# Swapping side chains on a minibinder for a cytidyltransferase-like protein

The surface this binder covered was a mostly helical patch on a cytidyltransferase-like domain-containing protein from Candidatus Uhrbacteria. It mixed glutamates, amide side chains and exposed prolines and leucines. The binder was a 75-residue, three-helix design. All structures were computer models, and binding effects were predicted from them rather than measured.

Target sequence: MKTGLIVGKFAPLHQGHQYLIETALAEVERLVVLVYDCPEVIEVPLKVRVDWIRELYPEVEVVEGYGAPTEHGDSPEITRRNIEFVKSSLLCPITHVFSSEWYGEILARELGAENFLVDKERVRVSVSGSEIRQNPEKYKNFLNPVVLRDFLKKNNDSR

Starting binder: SYAEIYRRLAREYAREYKRLRAEGKSFRNKKARRAFLFWRAFADTAEFYELNGGKPPDESSLKFLAYEFKKALSV

This is the structural model for those sequences.
Amino acid sequence: MKTGLIVGKFAPLHQGHQYLIETALAEVERLVVLVYDCPEVIEVPLKVRVDWIRELYPEVEVVEGYGAPTEHGDSPEITRRNIEFVKSSLLCPITHVFSSEWYGEILARELGAENFLVDKERVRVSVSGSEIRQNPEKYKNFLNPVVLRDFLKKNNDSR
Amino acid sequence: SYAEIYRRLAREYAREYKRLRAEGKSFRNKKARRAFLFWRAFADTAEFYELNGGKPPDESSLKFLAYEFKKALSV
Repeated sequence: MKTGLIVGKFAPLHQGHQYLIETALAEVERLVVLVYDCPEVIEVPLKVRVDWIRELYPEVEVVEGYGAPTEHGDSPEITRRNIEFVKSSLLCPITHVFSSEWYGEILARELGAENFLVDKERVRVSVSGSEIRQNPEKYKNFLNPVVLRDFLKKNNDSR
Repeated sequence: SYAEIYRRLAREYAREYKRLRAEGKSFRNKKARRAFLFWRAFADTAEFYELNGGKPPDESSLKFLAYEFKKALSV
């Protein structure tokens, strides 16, 4: 059975992530999305981010990634720590890793899975969560209104 | 509101789609998946109206919606 894996922070979930998830859903019978908690560096609560994915993709199996590594970088040590975290979080064998990033090939190899590199540039959804967090008004059109409503709800509450 | 009504309809189709998947049919039942995606896009449209004070969505929101409807048509 083809079982896909996507890992990420989804802070926030954006059209690039949606393209990735939807591409994977077309290729596999089962899709697991592991969401990194990282409360030390991410203000949006894990539950909120997970709920966005569950609302938009009820067929996806979302894993709440408590204890996820927070360090940035591609050093062998950081990479190893992330791979071990992913392995410890999985409850099933993975056959395909879907990503738009460099780490996908390494993660797929370590899981004994195929790497599927997804080209977001073909649909003009190339944006990062960091860019959105730094300038949400500029990039708000990359956000589903379920996600955007949470941002506007925050602003309304602060009025 | 229309946003609430359409979101509820989308959730109904989502439950149908999820049920079919649990029975081992969800991935092959393109009709149910397409219906879910269409109602999700309609709900998104209504939510953009609500977020814009009942006025038509701006150009950037329309671009988002066009992408969402394209996904539904591609199933």

Each candidate was built on, and compared with, the best design so far, called the working design.

## Arg40Lys

Binder Arg40, in helix 2, formed a salt bridge with target Glu22, packed against Leu56 and hydrogen-bonded to its backbone. The predicted effect of Arg40Lys on binding was strongly unfavorable, and no reliable pose emerged. Lysine kept the charge, but probably could not bridge both sites as arginine's broad guanidinium group had.

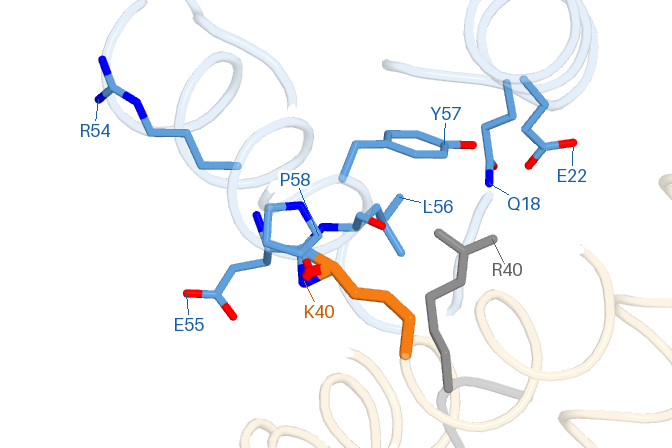
Arg40Lys near target Glu22 and Leu56, with the old side chain gray, the new one orange and target residues blue. The close-ups each come from a single predicted structure, whose polar contacts are dashed; the text goes by what most predictions agree on, which may be fewer bonds.

## Tyr17Glu/Tyr67Leu

Binder Tyr17, in helix 1, packed against and hydrogen-bonded to target Glu59, while Tyr67 in helix 3 only grazed target Tyr19. Carrying both swaps, the binder was expected to attach much less firmly. Its placement was uncertain. Repulsion between Glu17 and Glu59 was plausible, but neither swap was tested alone.

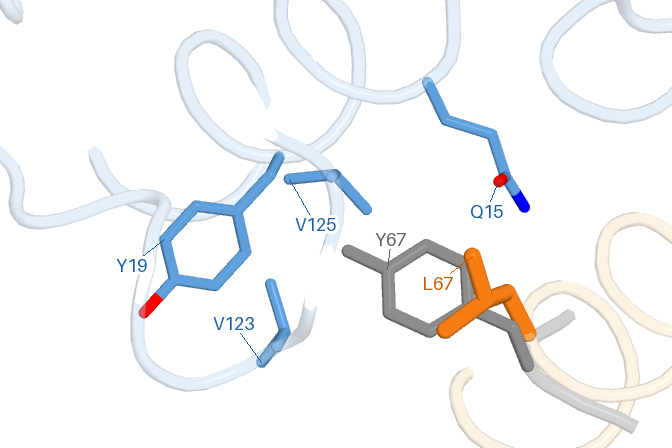
Tyr67Leu, overlaid on the earlier pose, near target Gln15, Tyr19 and Val125.

## Leu51Met

Binder Leu51, in helix 2, lay against target Pro145, Leu148 and Arg149. In silico, the Leu51Met variant's affinity declined, and its pose was unreliable. Methionine is also hydrophobic, so the patch may have preferred leucine's compact, branched shape.

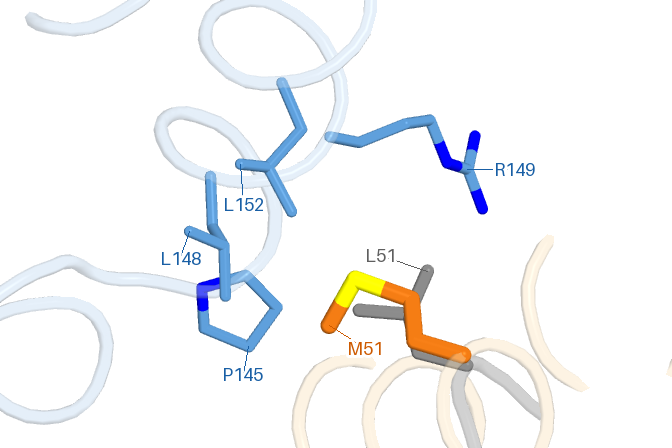
Leu51Met beside target Pro145, Leu148 and Arg149.

## Leu51Ile/Phe64Leu

This candidate changed the same leucine along with binder Phe64, which rested on target Gln15, Asn144 and Pro145 from helix 3. Computed binding came out far weaker, with no dependable pose. Altered branching at 51 or the missing ring at 64 could each have spoiled the packing.

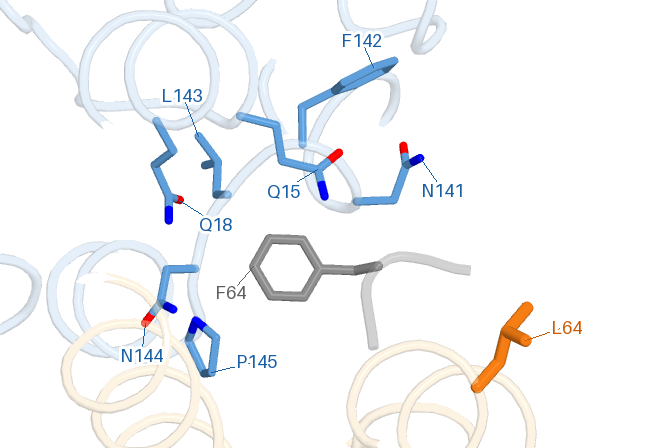
Phe64Leu, overlaid on the earlier pose, near target Gln15, Asn144 and Pro145.

## Tyr17Lys/Phe48Tyr

Binder Tyr17 contacted target Glu59, and Phe48 in helix 2 packed on target Pro145. The prediction for this pair was strongly unfavorable, and the binder could not be placed with confidence. Lysine might have suited Glu59 electrostatically, but it removed a ring, while Tyr48 brought a hydroxyl toward a nonpolar patch. Either could have been responsible.

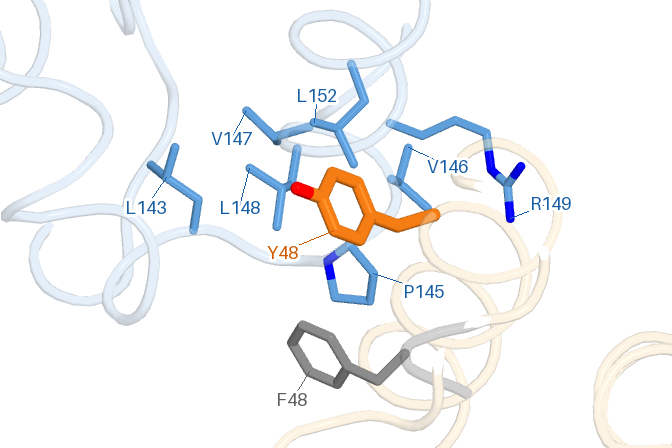
Phe48Tyr, overlaid on the earlier pose, near target Pro145 and Leu148.

## Ser60Asn

Binder Ser60, in helix 3, packed against target Asn141. Carrying Ser60Asn, the binder was predicted to attach about as firmly as before, so the working design stayed. Asn60 hydrogen-bonded to the Asn141 backbone and touched target Phe142, and binder Asp58 also bonded to Asn141. These exposed bonds may simply have replaced bonds to water.

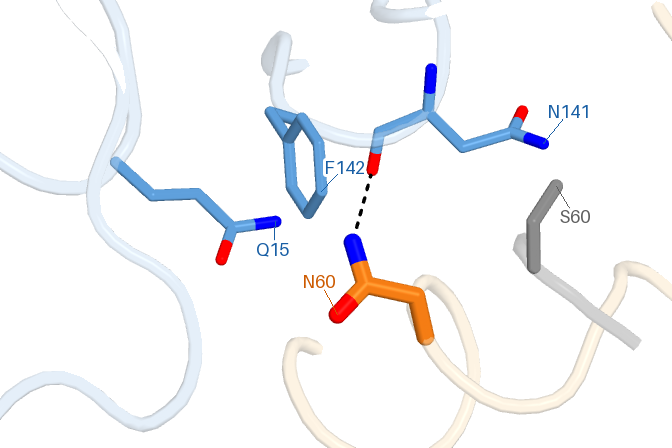
Ser60Asn beside target Asn141 and Phe142.

## Phe27Leu

Binder Phe27 sat in a loop and had no steady target contact. In silico, the Phe27Leu variant's affinity fell, and no trustworthy pose was found. The contacts did not explain this, though the ring may have supported the loop's shape.

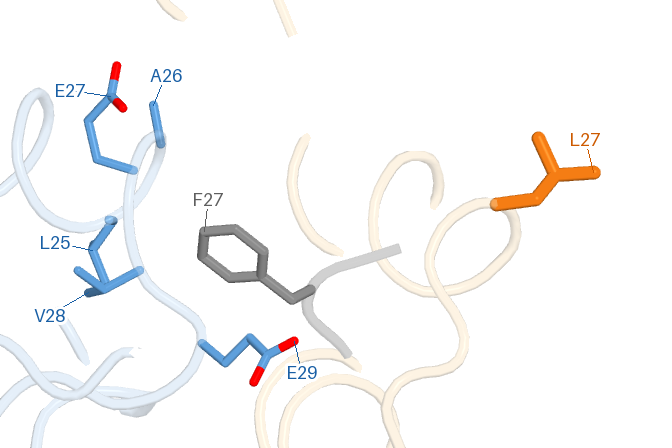
Phe27Leu, overlaid on the earlier pose, near target Leu25 and Ala26.

## Ser60Gly

This swap removed the binder serine side chain that lay against target Asn141. With Ser60Gly, predicted binding came out far stronger, and it became the working design.

Gly60 hardly touched Asn141, and the gains appeared elsewhere. Binder Lys18 packed on target Glu59, Arg21 hydrogen-bonded to the backbone of target Val28, and Glu47 met target Val146. The binder may have settled slightly differently, but the local contacts offered no clear explanation.

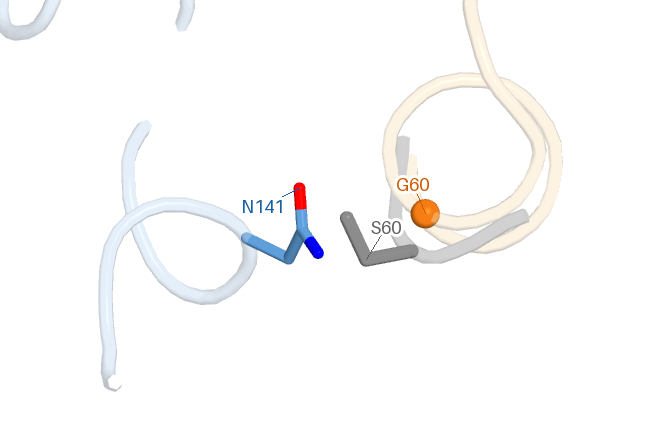
Ser60Gly beside target Asn141.

## Phe64Asp

Binder Phe64 now packed on target Gln15, Phe142, Leu143 and Asn144. The computed verdict on Phe64Asp was strongly unfavorable, and the pose was unresolved. A short carboxylate probably could not cover the ring's footprint, and would be costly to shield from water.

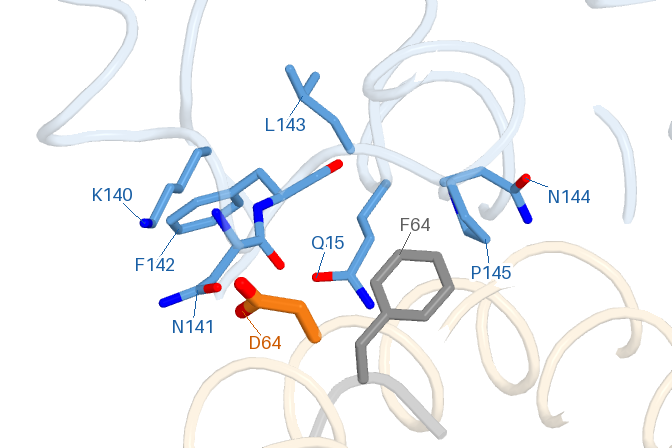
Phe64Asp, overlaid on the earlier pose, near target Gln15, Phe142, Leu143 and Asn144.

## Gly60Asp/Phe64Tyr

Binder Gly60 only brushed target Asn141, while Phe64 lay across Gln15 and the Phe142 to Asn144 stretch. Carrying both swaps, the binder was expected to attach more firmly, and the pair was carried forward.

Asp60 packed on Asn141 and Phe142. Tyr64 kept contact with Gln15 and Asn144 and hydrogen-bonded to target Gln18 and Asn144. Binder Asp58 also engaged Asn141, while the Lys18 contact with Glu59 and the Glu47 contact with Val146 disappeared. A ring with a hydroxyl seemed well suited to this amide-rich site, but the credit could not be divided between the swaps.

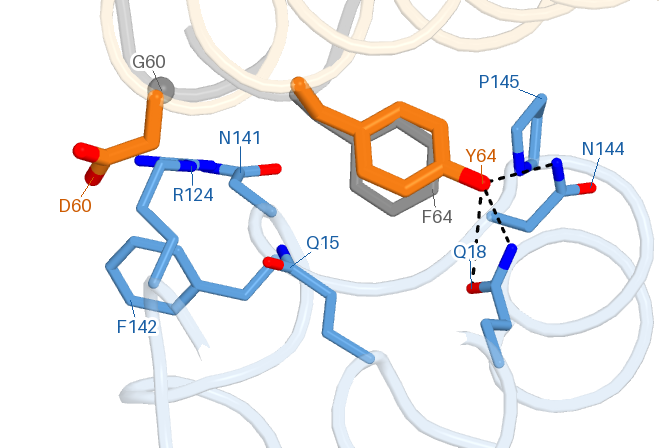
Gly60Asp/Phe64Tyr near target Gln15, Gln18, Asn141, Phe142 and Asn144.

## Lys63Arg

Binder Lys63, in helix 3, made only glancing contact with target Arg124. In silico, the Lys63Arg variant's affinity dropped sharply. Arg63 also just grazed Arg124, but the pose shifted and binder Tyr17 lost its hydrogen bond to target Glu59. A bulkier cation beside an arginine may have displaced the binder, though so slight a contact explained little.

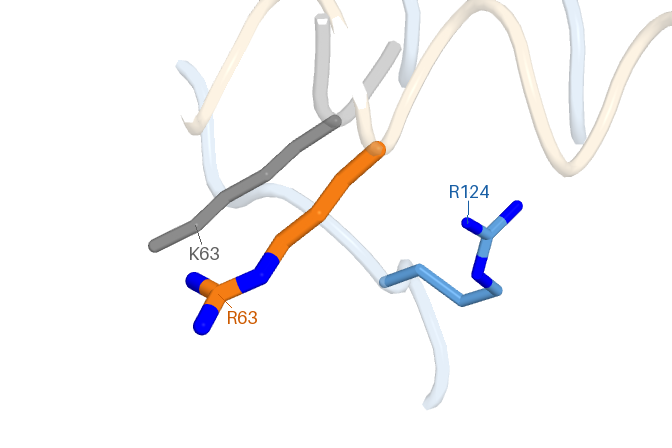
Lys63Arg beside target Arg124.

## Tyr64Ala

Binder Tyr64 packed on target Gln15 and Asn144 and hydrogen-bonded to Gln18 and Asn144. With Tyr64Ala, modelled binding came out far weaker. Ala64 made no steady contact and the binder adopted a different pose, suggesting that tyrosine had anchored helix 3.

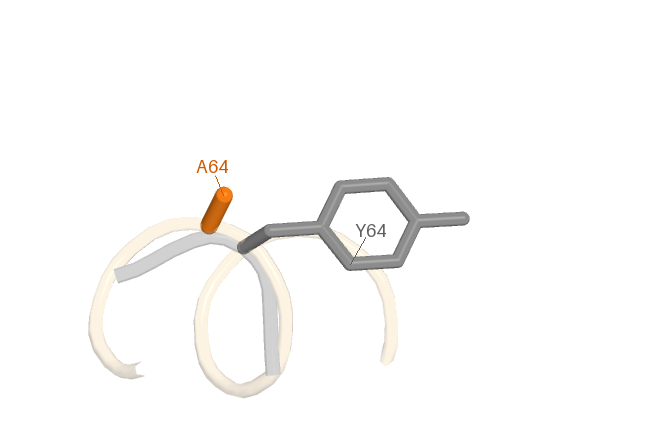
Tyr64Ala, with the old binder overlaid on the new pose and no target residue near enough to draw.

## Tyr64Met

Here methionine replaced the binder tyrosine that engaged target Gln15, Gln18 and Asn144. The predicted effect was strongly unfavorable. Met64 touched only target Leu143. Hydrophobic bulk was apparently no substitute for a flat aromatic ring.

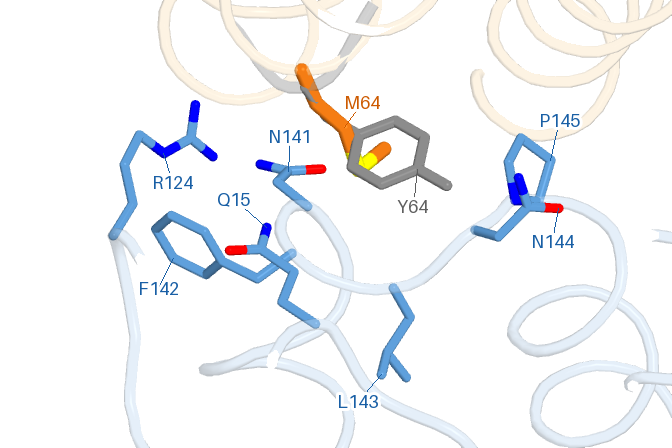
Tyr64Met near target Gln15, Leu143 and Asn144.

## Phe48Leu

Binder Phe48 covered target Pro145 and Leu148 in the working design. Carrying Phe48Leu, the binder was predicted to attach less firmly. Leu48 reached only Pro145. Binder Tyr17 also lost its hydrogen bond to Glu59, and Asp58 and Asp60 lost packing on Asn141 and Phe142, respectively. The smaller side chain probably underfilled the patch and loosened the wider fit.

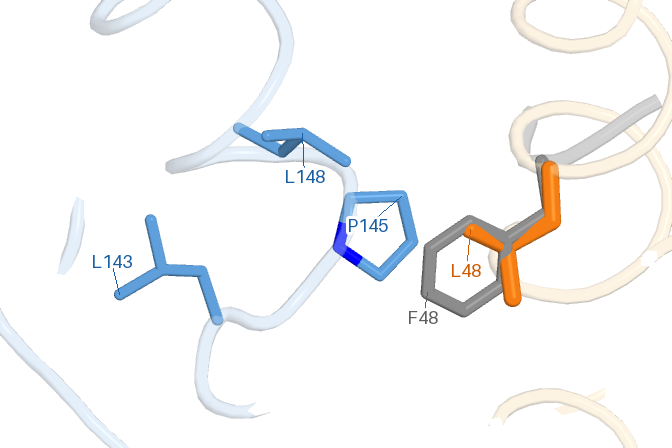
Phe48Leu beside target Pro145 and Leu148.

## Asp44Arg

Binder Asp44, in helix 2, hydrogen-bonded to target Asn144 and packed on Pro145. In silico, the Asp44Arg variant's affinity declined steeply, with no credible pose. A long cation likely could not replace a short hydrogen-bond acceptor at such close range.

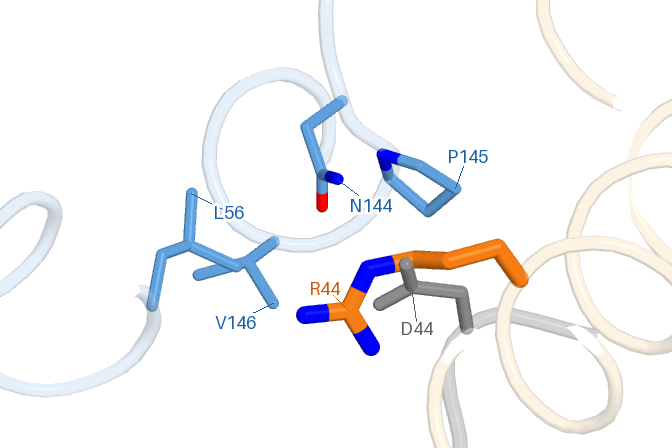
Asp44Arg beside target Asn144 and Pro145.

## Lys71Asn

Binder Lys71, in helix 3, packed against target Glu22 and formed a salt bridge with it. With Lys71Asn, computed binding came out far weaker, and the placement was uncertain. Asparagine lacked both reach and charge, and may have left Glu22 less shielded from the nearby binder Glu68.

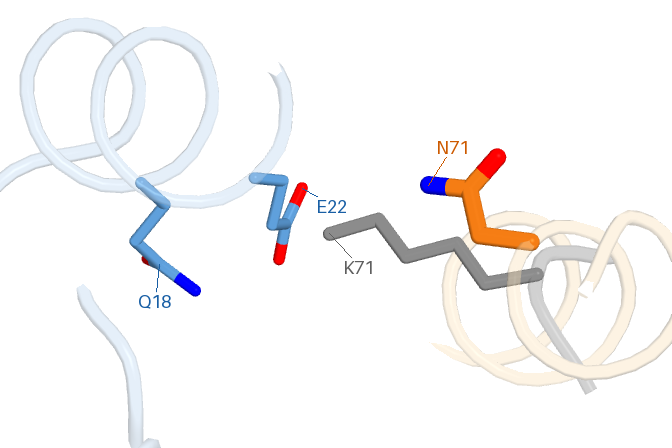
Lys71Asn, overlaid on the earlier pose, near target Gln18 and Glu22.

## Ala14Gln

Binder Ala14, in helix 1, packed on target Pro58. The prediction for Ala14Gln was favorable, and it became the working design.

Gln14 itself made no steady contact, but the pose shifted. Binder Arg21 gained a salt bridge with target Glu59, and Phe27 landed on target Glu22 and Leu25. In exchange, binder Arg11 lost a salt bridge with Glu55, Phe36 left Pro58, and Arg40 lost its bond to the Leu56 backbone. The larger side chain may have nudged the binder into a better overall fit.

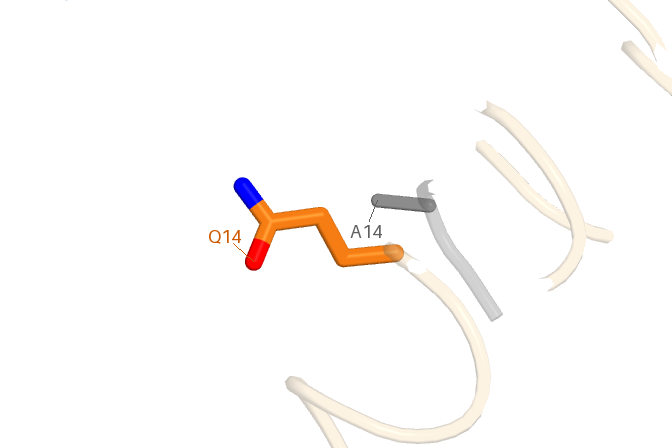
Ala14Gln, with the old binder overlaid on the new pose and no target residue near enough to draw.

## The resulting design and what the predictions favored

The best design carried Ala14Gln/Ser60Asp/Phe64Tyr relative to the start. It had a confidently modelled interface and was predicted to bind far better.

Final binder: SYAEIYRRLAREYQREYKRLRAEGKSFRNKKARRAFLFWRAFADTAEFYELNGGKPPDEDSLKYLAYEFKKALSV

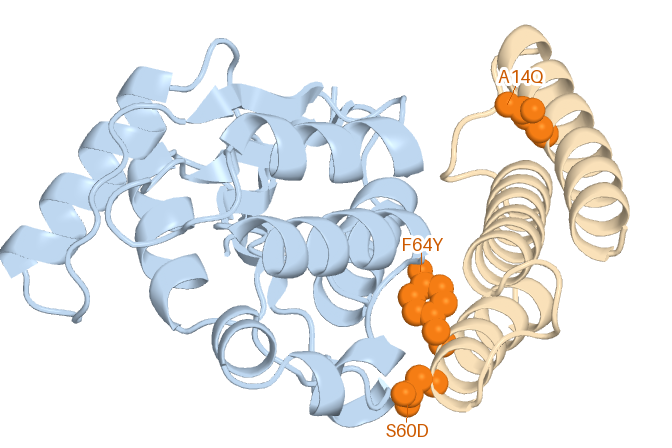
The whole final complex, with the target pale blue, the binder pale orange and the changed side chains as orange spheres.

The predictions favored an aromatic ring at binder position 64, with tyrosine packing on target Gln15 and bonding to Gln18 and Asn144. Around target Pro145, they favored a short acceptor at 44, phenylalanine at 48 and leucine at 51, with binder Glu47 pairing with target Arg149.

The target's glutamates suited long cations: binder Lys71 for Glu22 and Arg21 for Glu59. Tyr17 also held Glu59, although it was never swapped alone. Arginine beat lysine at 40 in the starting pose, but was not among the final contacts. In the final pose, loop residues Phe27 and Arg28 covered the target from Leu25 to Glu29.

Positions 14 and 60 offered room for change, apparently in part by altering how the binder sat. The predictions argued against a nonaromatic residue at 64, leucine in place of Phe27 or Phe48, charge reversal at 44 and a short neutral side chain at 71. They also disfavored seemingly conservative swaps such as Leu51Met and Lys63Arg, so matching charge or hydrophobicity without matching shape was not enough.